Side-chain swaps in a minibinder against a DUF4265 domain-containing protein

The target was a DUF4265 domain-containing protein from Actinomycetes.

Target sequence: MEHATKVHVRLAVEGGWPPVAFEEVSVKALGDHLYELASPPAFANRLAVGDVVRVVHHGSPEQVWVDSIIESSGHSTVRVVFFRAAGQDSEDNLRRELVRLGAKIHETTLDGMISVDIPAEVDYEAVRTVLQEGESRNFWEFDEGAISSLHDRDA

Starting binder: SLEELVEEAKEEAQEILKKMIKKDGPPGDGATLIALFNIRMRKYEKEPPEKRRKALKVFLEKAYLVVKDMKSLSEEDKEEFKSQIKELLFRLS

Modelled complex:
């Protein structure tokens, strides 16, 4: 059996958003239909880097699809869409701050959007504060796609 | 009802953004505004109508500021989109 380096996640498209019906995410095979996520999704919710998922084979042509989440890694996933009319400095500053805080930035296929992996040991309240400040200043919108129990103290 | 008002305004906002993309062209501020719109609207989709109303107003206020400074739009198009956004803001007030 071939080991997949990417698996498909089904998306709920409403009103033309998200712009695709499924998303491919990078994974590492663990055996026995189990995979570990290696990239933060741009659109899918509830999934973060390091999560262990079970997959199924489905469709014509047959593809590998996430079926269920088996184990949470403690990582969180955030997405940021920039108001680029606000200038490049705000984007550059956010990228620098996210890296300084220990987050891992991934580019997406949508121009002006990044997906961000927040490792379990990162102080998410510090990350959220930076994100909320820029949102209030109209520099971007951000989306908490998956917030782990380690990062969500007050639910 | 407030529910109907908010949903109608949301649909109209989406139509304005679709027209804006056609005139702005990719990659541009119009495509970015659609992404921003949908991220915010999804964040509040399960909230009561009053909270969804406020979330939509916040987006529209931001969108107005972006349209004002969009370098790819003619002044005529900017005025048209700004007027449509202000009409929605008035209806949501």

All structures and changes in binding described here came from prediction, and none was measured.

1. The I39R design was predicted to be a far weaker binder than the start. In the binder's second helix, Ile39 had rested against the target's Val81, Glu141 and Asp143, whereas arginine gave no reliable model of the complex. Two nearby acids might seem to invite a positive charge, but the site probably suited a compact, nonpolar side chain lying against the target's strands.

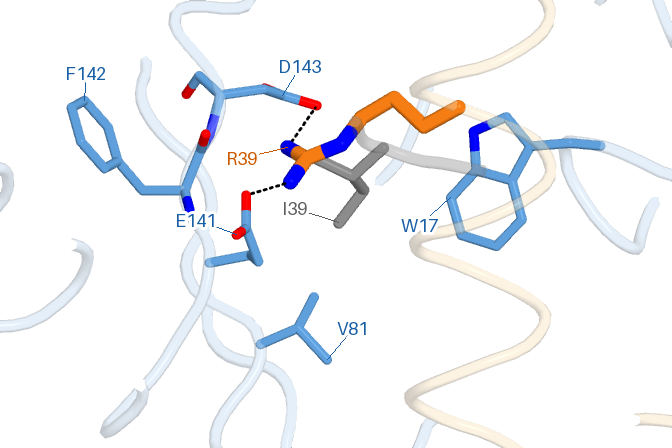
I39R is shown with the old side chain gray, the new one orange, and target residues including Val81, Glu141 and Asp143 blue. Here and below, any dashes link polar atoms that lie close in one sampled model; the text follows the consensus of the predictions, so the two can differ.

2. Following K43D, the binder was expected to hold the target much less tightly than the start did. Lys43, also in helix 2, had formed a salt bridge with the target's Glu135 and a hydrogen bond to its Phe142 backbone. The variant could not be placed with confidence, plausibly because aspartate could supply neither interaction and would repel Glu135.

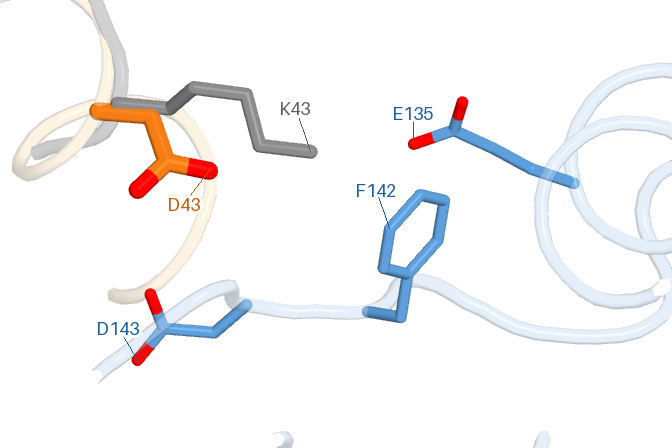
K43D is laid onto the earlier pose beside the target's Glu135, Phe142 and Asp143.

3. The computed effect of K62V on binding was strongly unfavorable relative to the start. In helix 3, Lys62 had touched the target's Phe83 and Asn138 and paired with its Glu141. Valine left the binding mode uncertain. A short, branched side chain with no polar tip may have been a poor match for this partly polar patch.

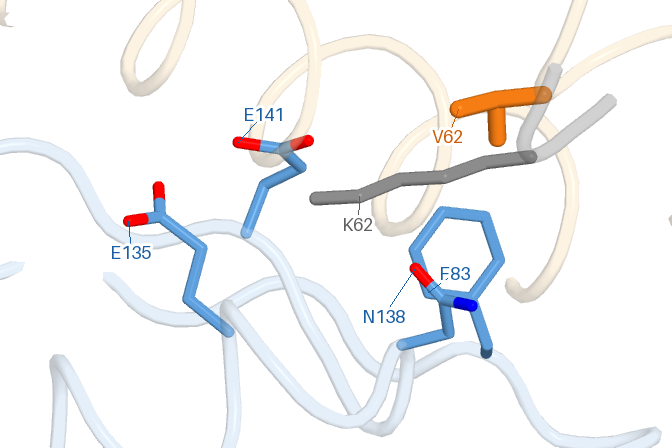
K62V is overlaid on the earlier pose near the target's Phe83, Asn138 and Glu141.

4. For K43E, predicted binding was far lower than for the start, and no dependable complex emerged. Glutamate reaches farther than aspartate, but it likewise cannot pair with the target's Glu135 or donate a hydrogen bond to the Phe142 backbone. Together, the two acidic swaps suggested that lysine's charged amino group mattered here.

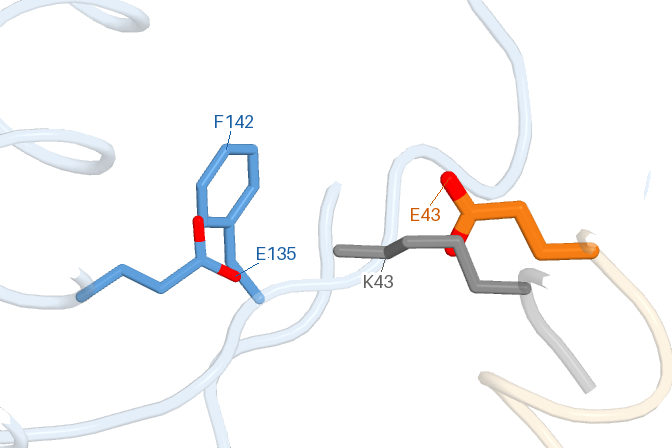
K43E appears with the target's Glu135 and Phe142.

5. Set against the start, the A35F design was modelled as a much weaker binder. Ala35 in helix 2 had nestled against the target's Trp17 and Val81, and with phenylalanine no convincing arrangement was found. The rigid ring probably needed more room than this close approach allowed.

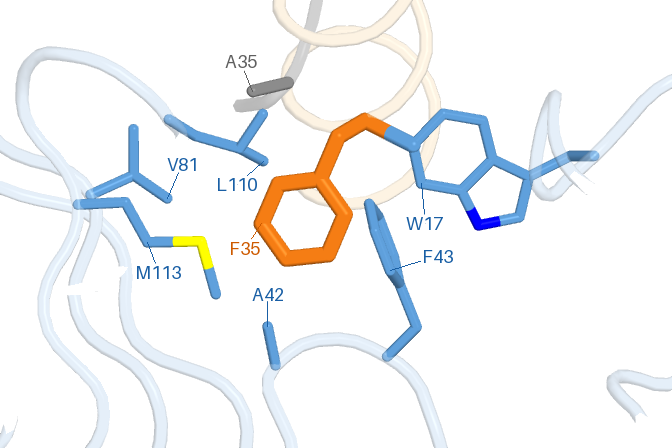
A35F is shown among target residues including Trp17, Phe43, Val81 and Met113.

6. After R42W, the binder was predicted to bind far less tightly than the start. Its Arg42, in helix 2, had only grazed the target's Trp17, yet the tryptophan variant had no trustworthy docking geometry. That marginal contact did not explain so large a loss.

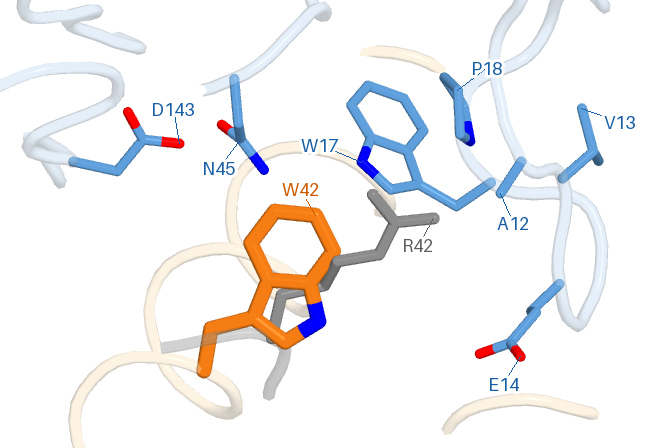
R42W appears near target residues including Trp17, Pro18 and Asp143.

7. A35Q had essentially no predicted effect on binding, so the start remained the best design so far. In place of alanine's contacts with the target's Trp17 and Val81, glutamine hydrogen-bonded to the target's Ala42 backbone and lay against its Phe43 and Met113. The binder shifted, bringing its Gln14, Leu17 and Lys18 onto target Trp17, while its Lys62 left target Asn138. A flexible, polar side chain apparently could be accommodated through repositioning, without a net gain.

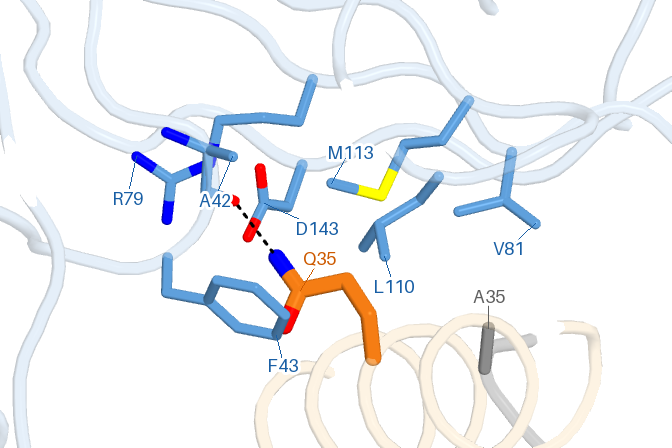
A35Q is shown with target residues including Ala42, Phe43 and Met113.

8. For P27Y, computed binding was higher than for the start. Pro27, in a binder loop, had hardly reached the target's Asp111, whereas tyrosine settled against the target's Val20 and Thr109. The larger aromatic side chain likely added useful buried surface across two target loops. This became the best design so far, and P27Y was carried forward.

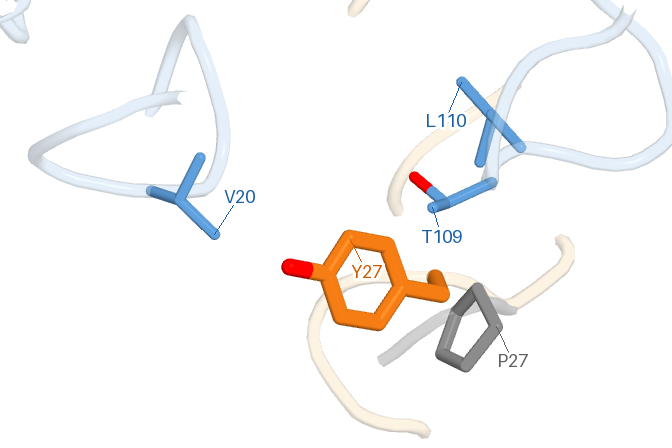
P27Y appears with the target's Val20, Thr109 and Leu110, with the old binder laid onto the new pose.

9. The Q14E design was predicted to be about equivalent to the best design so far. Gln14 in helix 1 had touched the target's Gly15, and glutamate did the same. Their similar shapes seemed to count for more than the change in charge, and the swap was not kept.

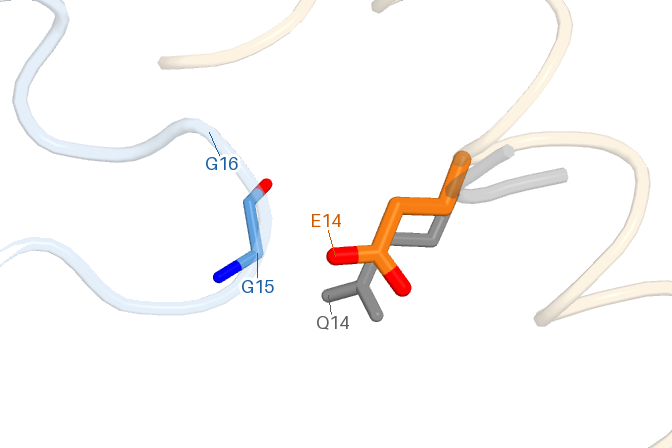
Q14E is shown beside the target's Gly15 and Gly16.

10. Following I39Y, the binder was expected to bind much less tightly than the P27Y design. Ile39 had been sitting against the target's Glu141, Phe142 and Asp143, and tyrosine yielded no credible bound structure. As with arginine, the likely problem was excess bulk where the helix lay close to the strand.

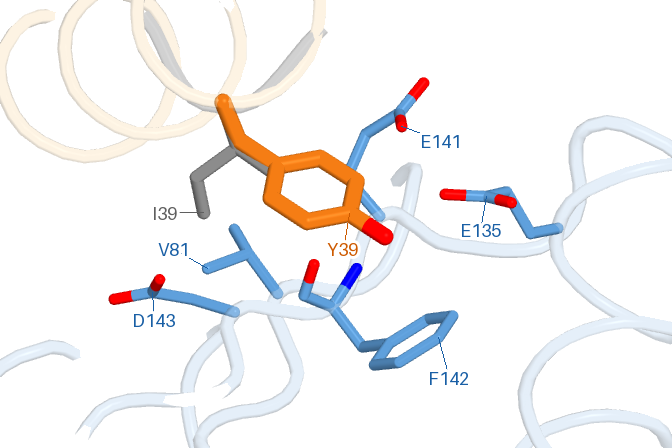
I39Y is laid onto the earlier pose near target residues including Glu141, Phe142 and Asp143.

11. The modelled effect of L36I on binding was unfavorable compared with the best design so far. At this helix 2 position, isoleucine kept leucine's contacts with the target's Val81, Phe83 and Glu141. However, binder Ile34 lost touch with target Gly16, and binder Ile39 with target Phe142. Branching closer to the backbone may have altered how the helix was seated.

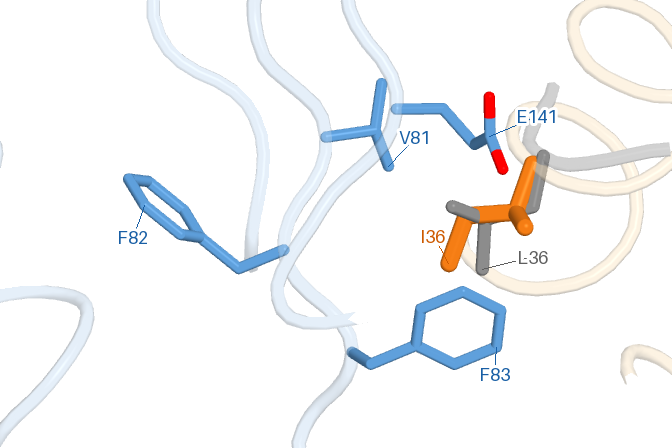
L36I appears with the target's Val81, Phe82, Phe83 and Glu141.

12. For I34M, predicted binding rose above that of the P27Y design. Ile34 in helix 2 had contacted the target's Gly16 and Trp17, while methionine contacted Trp17 alone. The contacts did not explain the gain, although a flexible, sulfur-containing chain can fit well against an aromatic ring. The best design so far now carried P27Y+I34M.

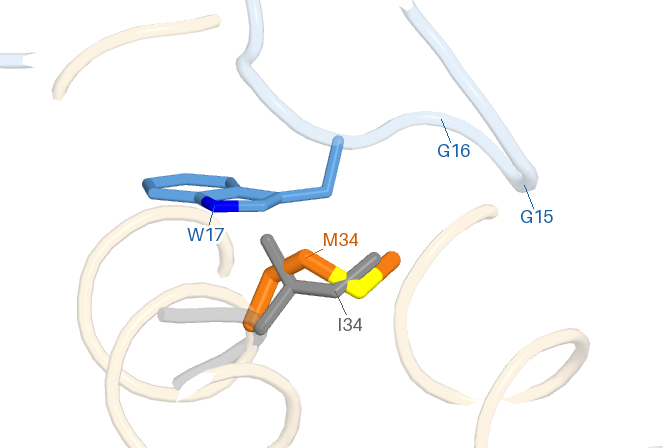
I34M is shown with the target's Gly15, Gly16 and Trp17.

13. The A35W design was computed to be a far weaker binder than P27Y+I34M. Tryptophan retained alanine's contacts with the target's Trp17 and Val81 and also reached its Phe43, Arg79 and Met113, while binder Gln14 came away from target Gly15. Touching more of the target did not help, presumably because the ring crowded the interface.

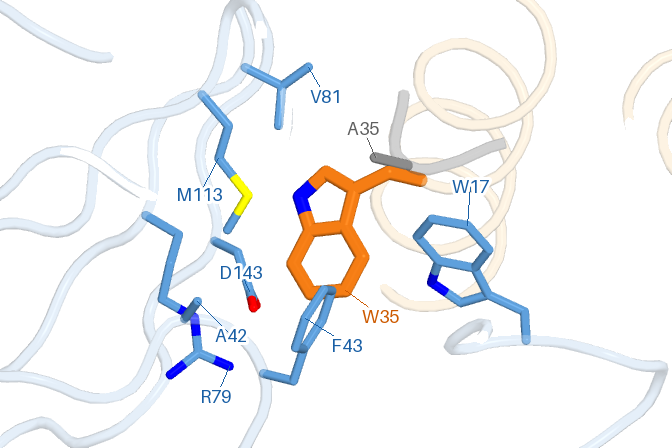
A35W appears among target residues including Trp17, Phe43, Arg79, Val81 and Met113.

14. After I39V, the binder was predicted to bind less tightly than the best design so far. Valine still met the target's Glu141, Phe142 and Asp143, and binder Tyr27 gained a contact with target Leu110. Being one carbon smaller, valine probably filled the space less completely. With the arginine and tyrosine results, this pointed to a narrow size preference.

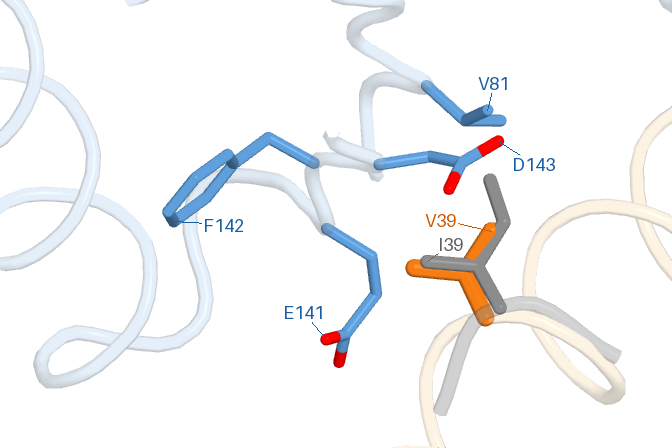
I39V is shown with the target's Val81, Glu141, Phe142 and Asp143.

15. The predicted effect of K18E on binding was roughly neutral against the best design so far. Lys18 in helix 1 had leaned on the target's Gly15, while glutamate merely brushed Gly15 and Gly16. Tolerance of a charge reversal suggested that this contact contributed little, and lysine stayed.

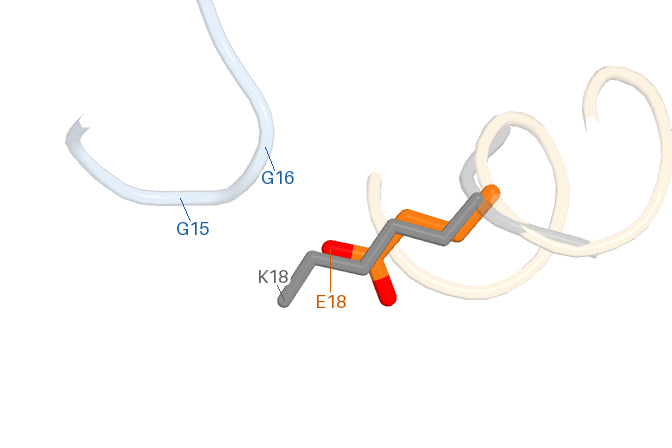
K18E appears next to the target's Gly15 and Gly16.

16. For L36F, modelled binding was lower than for P27Y+I34M. Leu36 had touched the target's Val81 and Glu141 in that design, and phenylalanine added Phe83. Binder Tyr27 picked up target Leu110, but binder Ile39 lost target Phe142, as it had with L36I. Leucine's shape seemed to fit here better than either alternative, though the contacts alone did not settle why.

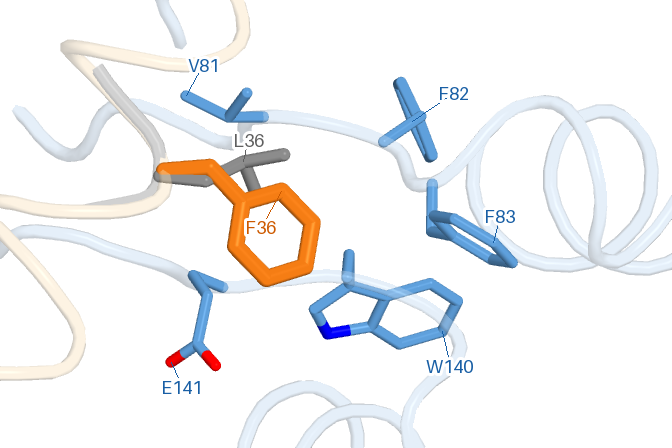
L36F is shown with target residues including Val81, Phe83 and Glu141.

17. Set against the best design so far, A35V was predicted to give a much weaker binder. Valine kept the contacts with the target's Trp17 and Val81, but binder Gln14 and Ile39 lost target Gly15 and Phe142, respectively. Since glutamine had been tolerated, size alone was an unlikely cause. Inflexible bulk near the backbone better accounted for valine and both aromatic swaps.

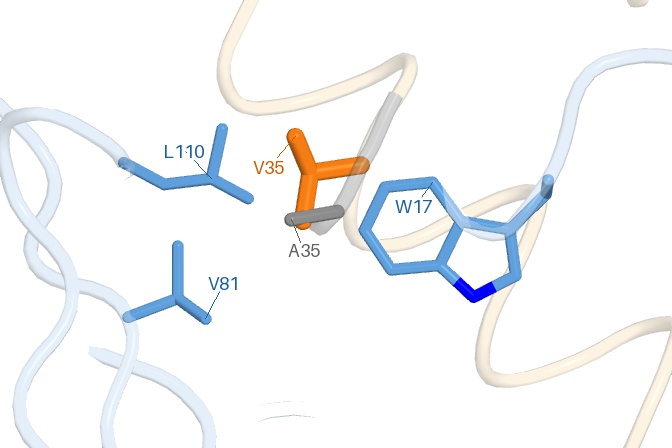
A35V appears with the target's Trp17, Val81 and Leu110.

18. Following K62D, the binder was expected to bind far more tightly than P27Y+I34M. In that design, Lys62 had touched the target's Phe83 and Asn138 without its original salt bridge to Glu141. Aspartate lay against the target's Phe83 and Arg84 and hydrogen-bonded to the backbone of Arg84 and Ala85. A short carboxylate is well suited to accepting bonds from backbone amides, which valine cannot do, and this could explain their opposite outcomes. Elsewhere, binder Pro26 gained target Pro19 and Val20, and binder Tyr27 gained target Leu110, while binder Gln14 and Ile39 lost target Gly15 and Phe142. The swap was kept.

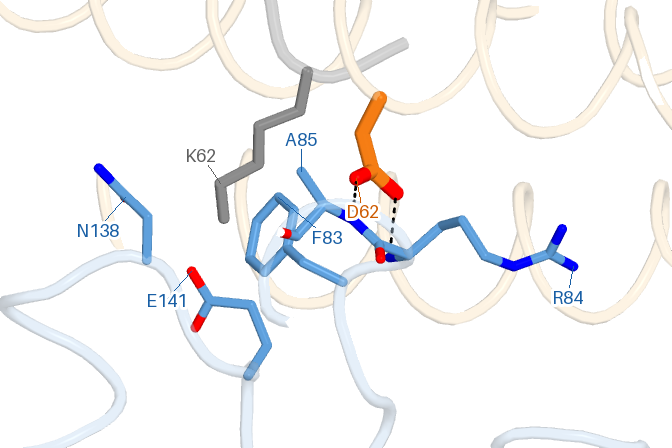
K62D is shown with target residues including Phe83, Arg84 and Ala85.

The best design overall was P27Y+I34M+K62D, which had a confidently modelled interface and was predicted to bind far better than the start.

Final binder: SLEELVEEAKEEAQEILKKMIKKDGPYGDGATLMALFNIRMRKYEKEPPEKRRKALKVFLEDAYLVVKDMKSLSEEDKEEFKSQIKELLFRLS

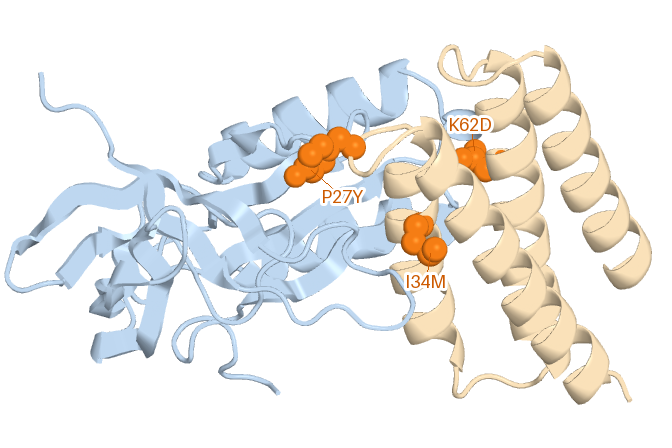
The whole final complex is shown with the target pale blue, the binder pale orange, and the side chains that differ from the start as orange spheres.

Overall, the predictions favored a binder whose second helix sat closely against the target's Trp17 and the strands bearing Val81 and Glu141 to Asp143. That meant a small alanine at binder position 35, leucine at 36 and isoleucine at 39, with methionine at 34 against Trp17. Positive side chains complemented the target's acids: in the final model, binder Arg40, Arg42 and Lys43 formed salt bridges with target Glu141, Asp143 and Glu135, respectively, although Arg40 was never varied.

Around that helix, the predictions favored an aromatic tyrosine at binder position 27, reaching the target's Val20, Thr109 and Leu110, and a short hydrogen-bond acceptor, aspartate, at 62, facing the target's Arg84 and Ala85 backbone. Binder positions 14 and 18 each tolerated glutamate. The predictions argued against rings or valine at 35, isoleucine or phenylalanine at 36, larger or smaller side chains at 39, tryptophan at 42, acids at 43 and valine at 62.